Substitutions in a minibinder against an EAL domain-containing protein

A cysteine on a beta strand, its backbone available for hydrogen bonding, marked the binding site on this EAL domain-containing protein from Enterobacteriaceae. All structures and outcomes described here were computed, and none was checked by experiment.

Target sequence: MPAGILGSLVLLLLWLRIRQNYLSPKRKLQRALEKHQLFLYYQPIIDIKTEKCIGAEALLRWPGEQGQVMNPAEFIPLAEKEGMIEQVTDYVIDNVFRDLGAYLATHADRYVSINLSASDFHTSRLIARTNQKTEQHAVRPQQIKFLK

Starting minibinder, 93 residues: MKTELKIEEDDGGIVASYEITKGDLRIVAWLESSEDEDGEPEYTIYVNLYDDSKPDADPVFLGEQEIETSDLEDAIAEMVEMAELFADFLLDD

Co-folded model of the target and the binder:
């Protein structure tokens, strides 16, 4: 077999192996968390009695490679399956305080709701992390609400 | 609290913006237009929070909302309402 044909086959096989390792859903989620590629949106919550917005729900979003936001129904089950749900929840908590910690500290009757999955069932670590963050930012613990 | 509404701003498809200021804090909502499959205008609201006491900090992205109306006046009213909700939440008003 000519040396040029053999070299091309080696390069093709290397390219195929790299392609097979590229785009793993777990690896994509790990990198997105590490590179801070997920974002929070906030949905205002209106108090029916006062008709004022005193809270917001934090909503996690993961933009895809082509700018399309991935459906949460796709990446939350992946995080649960791959044992990454605690990393996802920690990411949300950290970003709520990065985004709004200073403002919550000066607005004691305002709150943010954070959604939990069923896999967040073992909550002592979650509570400890949240308490550390509320202390660091001078936020009252009741200003962070967890929803299932 | 100081408010300012601007219409027909020619900046990347922005057709309106609304700013609520209290001290160094500014909530800025803006309205972007595009066209749907039928050629009708579609509007999307974006809202940011700026802290002018920290000029090197990135603004906080608060959210976005696609609007079902093709009526510009209705879209502006929804943009203003969304900004006022975030001002209630963040600006002590």
């Amino acid at each position: 077999m000519p040396a040029g044909i053999l070299g091309s086959l080696v390069l093709l096989l290397l390219w195929l192996r790299i392609r097979q390792n590229y785009l793993s859903p777990k690896r994509k989620l790990q990198r997105a968390l590490e590179k801070h590629q997920l974002f929070l949106y906030y949905q205002p919550i209106i108090d029916i009695k006062t008709e004022k917005c005193i809270g917001a729900e934090a909503l996690l979003r993961w933009p895809g490679e082509q700018g399309q936001v991935m459906n949460p129904a796709e990446f939350i089950p992946l995080a649960e399956k791959e044992g990454m749900i605690e990393q996802v929840t920690d990411y949300v908590i950290d970003n709520v305080f990065r985004d709004l910690g200073a403002y919550l500290a000066t607005h004691a009757d305002r709150y943010v709701s954070i959604n939990l999955s069923a896999s967040d069932f073992h909550t002592s670590r979650l509570i400890a992390r949240t308490n550390q963050k509320t202390e660091q930012h001078a936020v009252r613990p009741q200003q962070i609400k967890f929803l299932k | 609290m100081k408010t300012e509404l601007k219409i027909e701003e020619d900046d990347g498809g922005i057709v309106a913006s609304y700013e609520i200021t209290k001290g160094d804090l500014r909530i800025v909502a803006w309205l972007e237009s595009s066209e749907d499959e039928d050629g009708e205008p579609e509007y999307t609201i974006y809202v940011n929070l700026y802290d002018d006491s920290k000029p090197d900090a990135d603004p906080v992205f608060l959210g976005e909302q696609e609007i079902e109306t093709s009526d510009l006046e209705d879209a502006i009213a929804e943009m203003v309402e969304m900004a006022e909700l975030f001002a209630d939440f963040l600006l002590d008003d």

That cysteine, target C53, formed a backbone hydrogen bond with F89 of the binder's helix, which also lay against target I54, G55, A56 and R110. Nearby, binder L85 and F86 covered target P44. The binder's fifth strand ran past target Y41, with binder L62 bonded backbone to backbone with target Y42.

1. The first variant combined the binder substitutions L49M and L90Y and gave a large predicted loss. Binder L49 had rested against target Y103, while the backbone of L90 had bonded to target H107. The variant could not be placed reliably on the target, so neither the flexible methionine nor the bulkier tyrosine could be singled out. The starting design was kept.

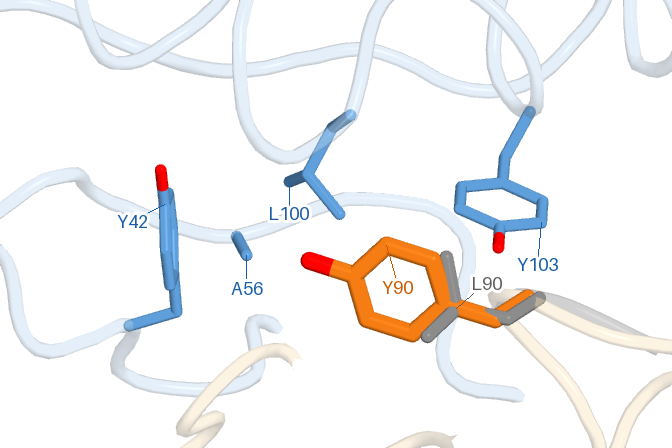
Binder L90Y near target Y42, A56, L100 and Y103, with the old side chain gray, the new one orange and target residues blue. Only one of the repeated predictions is pictured each time, with dashes for its possible hydrogen bonds; some don't hold up in repeat predictions, and the text doesn't count them.

2. L62Q, in the fifth strand, also caused a large predicted loss. The leucine's backbone had paired with target Y42, but with glutamine no dependable complex emerged. Glutamine offers the same backbone groups, which suggested that its polar side chain was the difficulty, either at the interface or within the binder's fold.

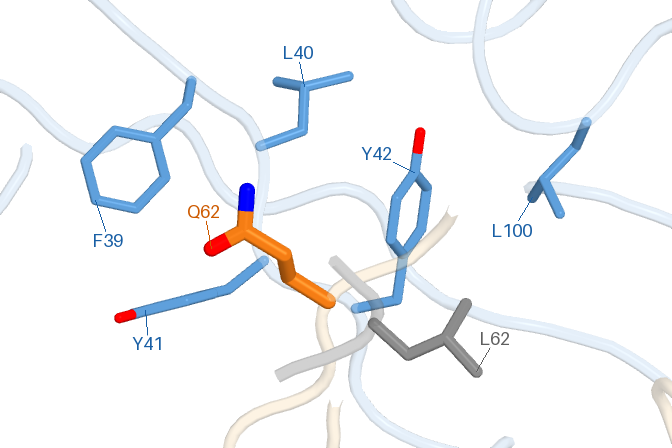
Binder L62Q with target F39, L40, Y41, Y42 and L100.

3. A predicted gain came from E64F, farther along that strand. Both glutamate and phenylalanine lay against target Y41, so the partner stayed the same while the chemistry changed. An uncharged side chain may have suited the tyrosine ring better than a carboxylate did. This variant became the best design so far.

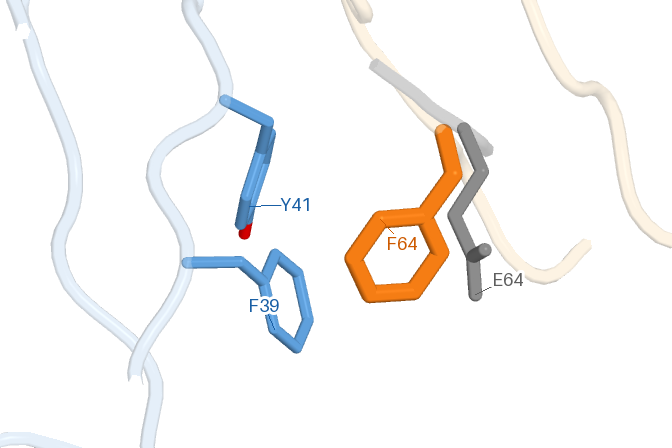
Binder E64F beside target F39 and Y41.

4. Pairing D88E with L90E in the helix produced a large predicted loss. Binder D88 had touched target C53 and bonded through its backbone to target R110, while L90 had grazed target L100, Y103 and H107. The variant's placement was uncertain. A charge near those largely nonpolar neighbors of position 90 may have been costly, but neither substitution was tested alone.

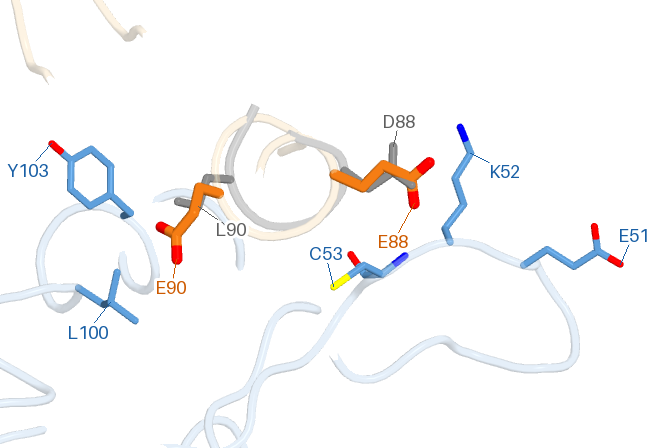
Binder D88E and L90E with target E51, K52, C53, L100 and Y103.

5. V60R and D93N together led to a large predicted loss. Binder V60 had sat against target D99, and the terminal D93 had only brushed target H107. Although arginine can pair with aspartate, no trustworthy arrangement of the two proteins appeared, and the cause remained unresolved.

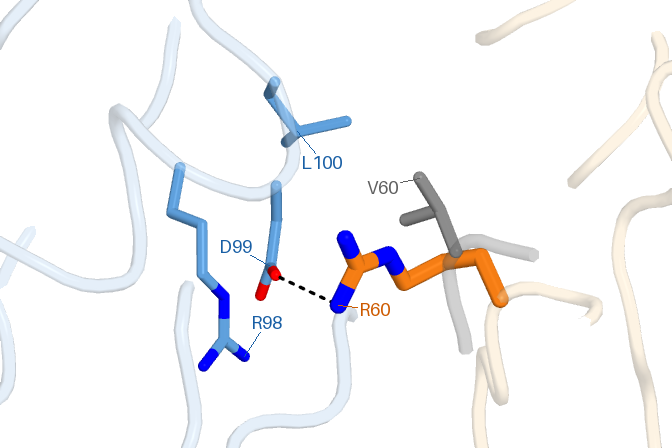
Binder V60R near target R98, D99 and L100.

6. With I45V and D92A, the prediction was essentially unchanged. Neither residue at binder position 45 consistently reached the target. In the binder's tail, alanine gave up the salt bridge from D92 to target K52 but retained the backbone hydrogen bond to target R110, so the charge pair appeared dispensable. Neither substitution was carried forward.

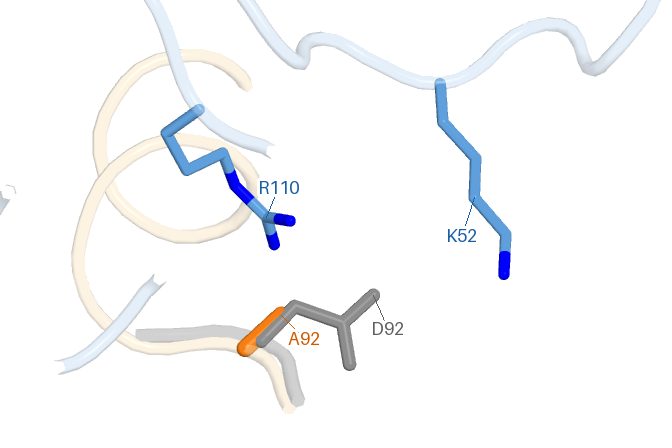
Binder D92A with target K52 and R110.

7. F61L with D88Q yielded a predicted gain. Leucine touched target F39 and Y41, as phenylalanine had. Glutamine kept the backbone bond to target R110 and hydrogen bonded to the backbone of target C53, which aspartate had simply leaned against. Binder L90 also settled onto target Y103. An amide can donate a hydrogen bond where a carboxylate cannot, which may have helped, though the credit could not be divided. Both substitutions joined F64 in the best design so far.

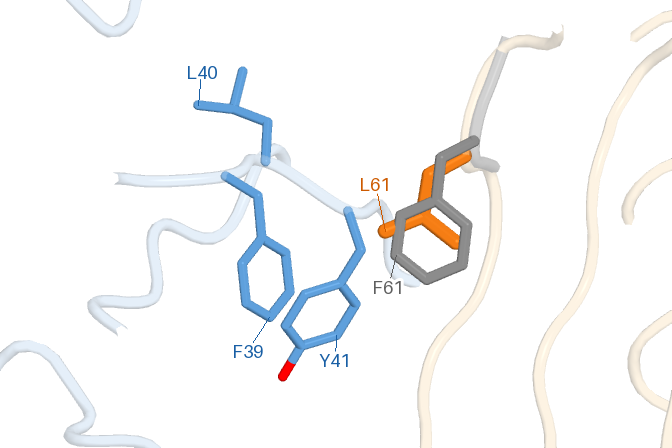
Binder F61L beside target F39, L40 and Y41.

8. A large predicted loss followed V60N and L90W. Binder V60 had contacted target D99, and L90 had contacted target Y103, but their replacements could not be located with confidence. Both positions had figured in earlier losses, hinting that modest aliphatic side chains fitted them best, although always on evidence from paired substitutions.

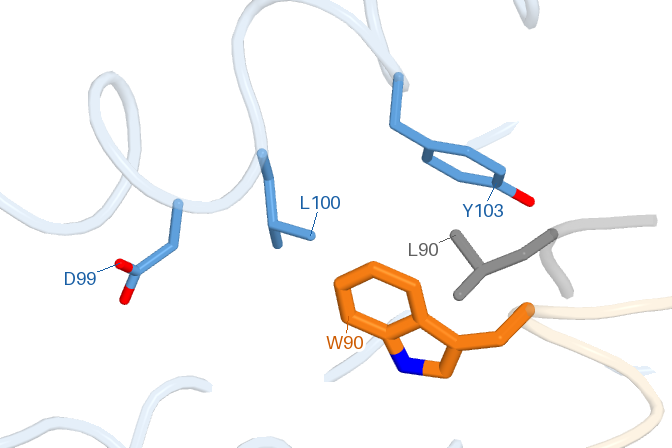
Binder L90W near target D99, L100 and Y103.

9. Shortening two helix side chains, through L85V and Q88N, brought a predicted loss. Valine still met target P44 and C53 but no longer reached I46. Asparagine preserved the hydrogen bonds to target C53 and R110, while binder F89 lost its backbone bond to C53. Reduced nonpolar coverage of target I46 was one plausible cause, though the shorter amide could have contributed. L85 and Q88 stayed.

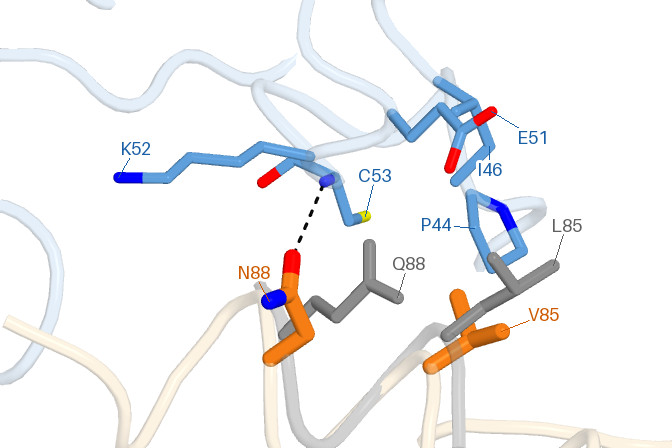
Binder L85V and Q88N with target P44, I46, E51, K52 and C53.

10. G63A made little difference to the prediction. Like glycine, alanine at this fifth-strand position only skimmed target Y41 and Y42, so the added methyl group seemed to find little to do. Binder F89 picked up contact with target Y111, and D92 a backbone bond to target H107, without evident benefit. Glycine was retained.

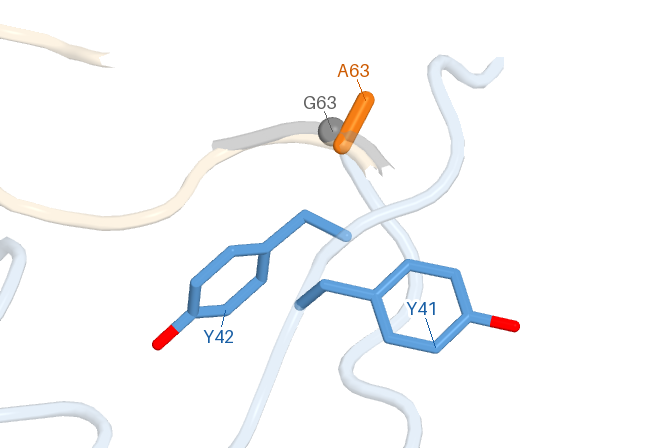
Binder G63A beside target Y41 and Y42.

11. Tried alone, D92A left the prediction about level and was not adopted. In the best design so far, binder D92 held target R110 through its backbone, a bond that needs no particular side chain and that alanine preserved. Elsewhere, binder F89 gained contact with target Y111, while L90 lost its contact with target Y103.

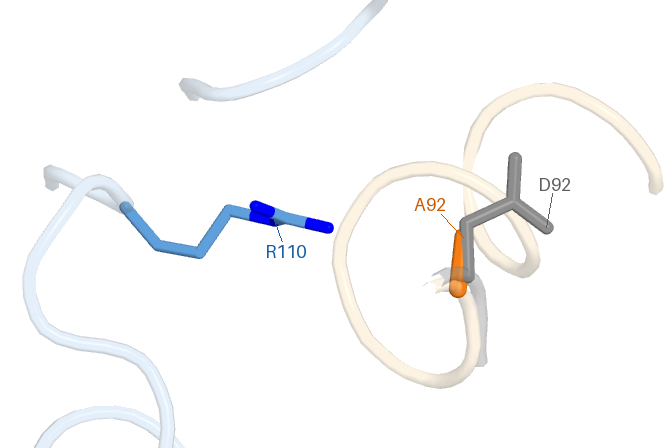
Binder D92A with target R110.

12. The combination of F64H and F89L gave neither a predicted gain nor a loss. Histidine stayed against target Y41. The smaller leucine kept target C53, G55 and R110 but gave up I54, A56 and the backbone bond to C53, while binder D92 added a backbone bond to target H107. The interface apparently tolerated less bulk at position 89, unless the other changes compensated. The pair was set aside.

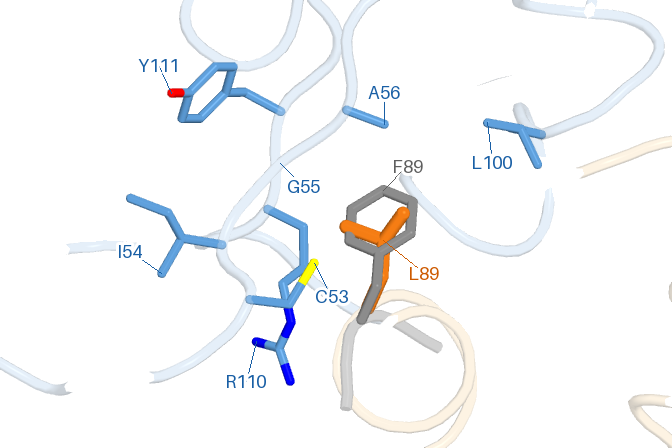
Binder F89L among target C53, I54, G55, A56, L100, R110 and Y111.

13. V60H with L62M resulted in a large predicted loss. Histidine remained against target D99, and methionine kept the backbone bond to target Y42 while adding contact with Y42 and L100. Binder Q88 and F89 gained contacts with target C53 and L100, respectively, but binder L61 left target Y41 and F89 no longer nestled against C53. The new side chains may have disturbed the strand's fit, though these contacts did not explain so large a loss.

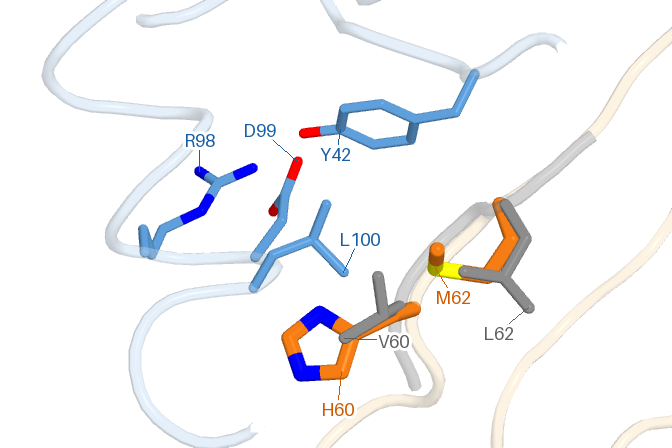
Binder V60H and L62M with target Y42, R98, D99 and L100.

14. L25D and F64N delivered a predicted gain. On the binder's third strand, L25 had by then no lasting contact with the target, whereas aspartate touched target Y103 and hydrogen bonded to it, plausibly through the tyrosine hydroxyl. Asparagine stayed against target Y41, suggesting that position 64 did not require a ring. Binder F89 and L90 also reached target L100, and binder L91 met target Y103. The substitutions were not separated, and both entered the best design so far.

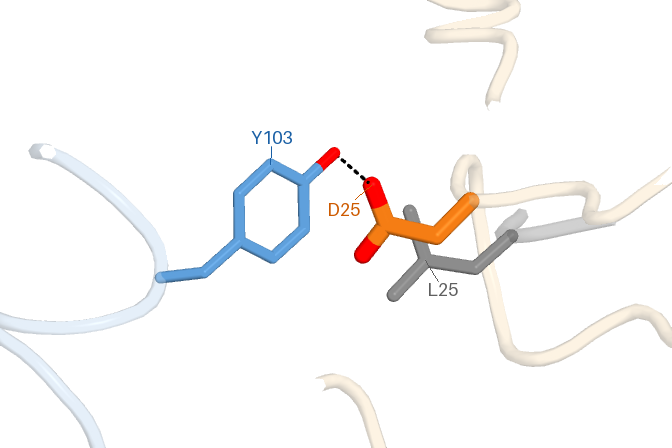
Binder L25D beside target Y103.

15. After L85Y, the prediction held roughly steady. Tyrosine covered target P44, I46 and C53 as leucine had, consistent with a position that accepted a larger side chain. Binder L90 gained a backbone bond to target H107, while F89 lost target I54 and its backbone bond to C53. Leucine was kept.

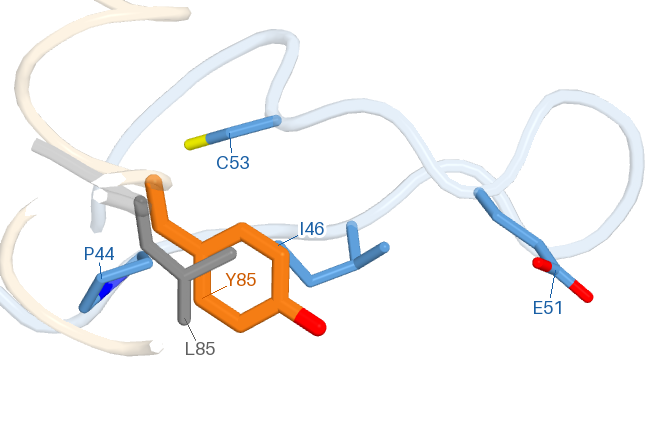
Binder L85Y with target P44, I46, E51 and C53.

The best design overall was variant 14, which differed from the start by L25D, F61L, E64N and D88Q. It showed a large predicted gain over the starting design, with a confidently modelled interface.

Final sequence: MKTELKIEEDDGGIVASYEITKGDDRIVAWLESSEDEDGEPEYTIYVNLYDDSKPDADPVLLGNQEIETSDLEDAIAEMVEMAELFAQFLLDD

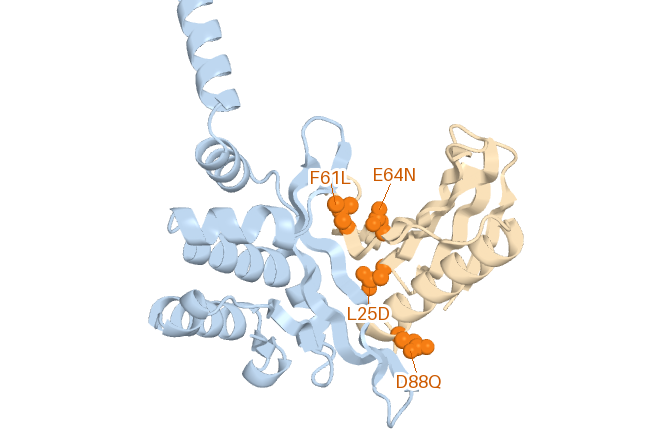
The final complex, with the target pale blue, the binder pale orange and the side chains that differ from the start as orange spheres.

Overall, the predictions favored a binder that met this target with both a strand and a helix. On the strand, they favored leucine at 62, its backbone paired with target Y42, valine at 60 against target D99, and uncharged residues at 61 and 64 against target Y41. On the helix, they favored a side chain at 85 long enough to reach target I46, nonpolar bulk at 89 over target C53 and G55, and leucine at 90 near target L100 and Y103. Binder F86 and L91 added nonpolar contacts but were never varied.

The favored polar partners were binder Q88 for the backbone of target C53 and binder D25 for target Y103, each supported only as part of a pair. The side chain at binder position 92 seemed to matter little. The predictions argued most directly against glutamine at 62 and, from paired substitutions only, against shortening L85, placing methionine at 62, or giving 60 and 90 bulkier or polar side chains.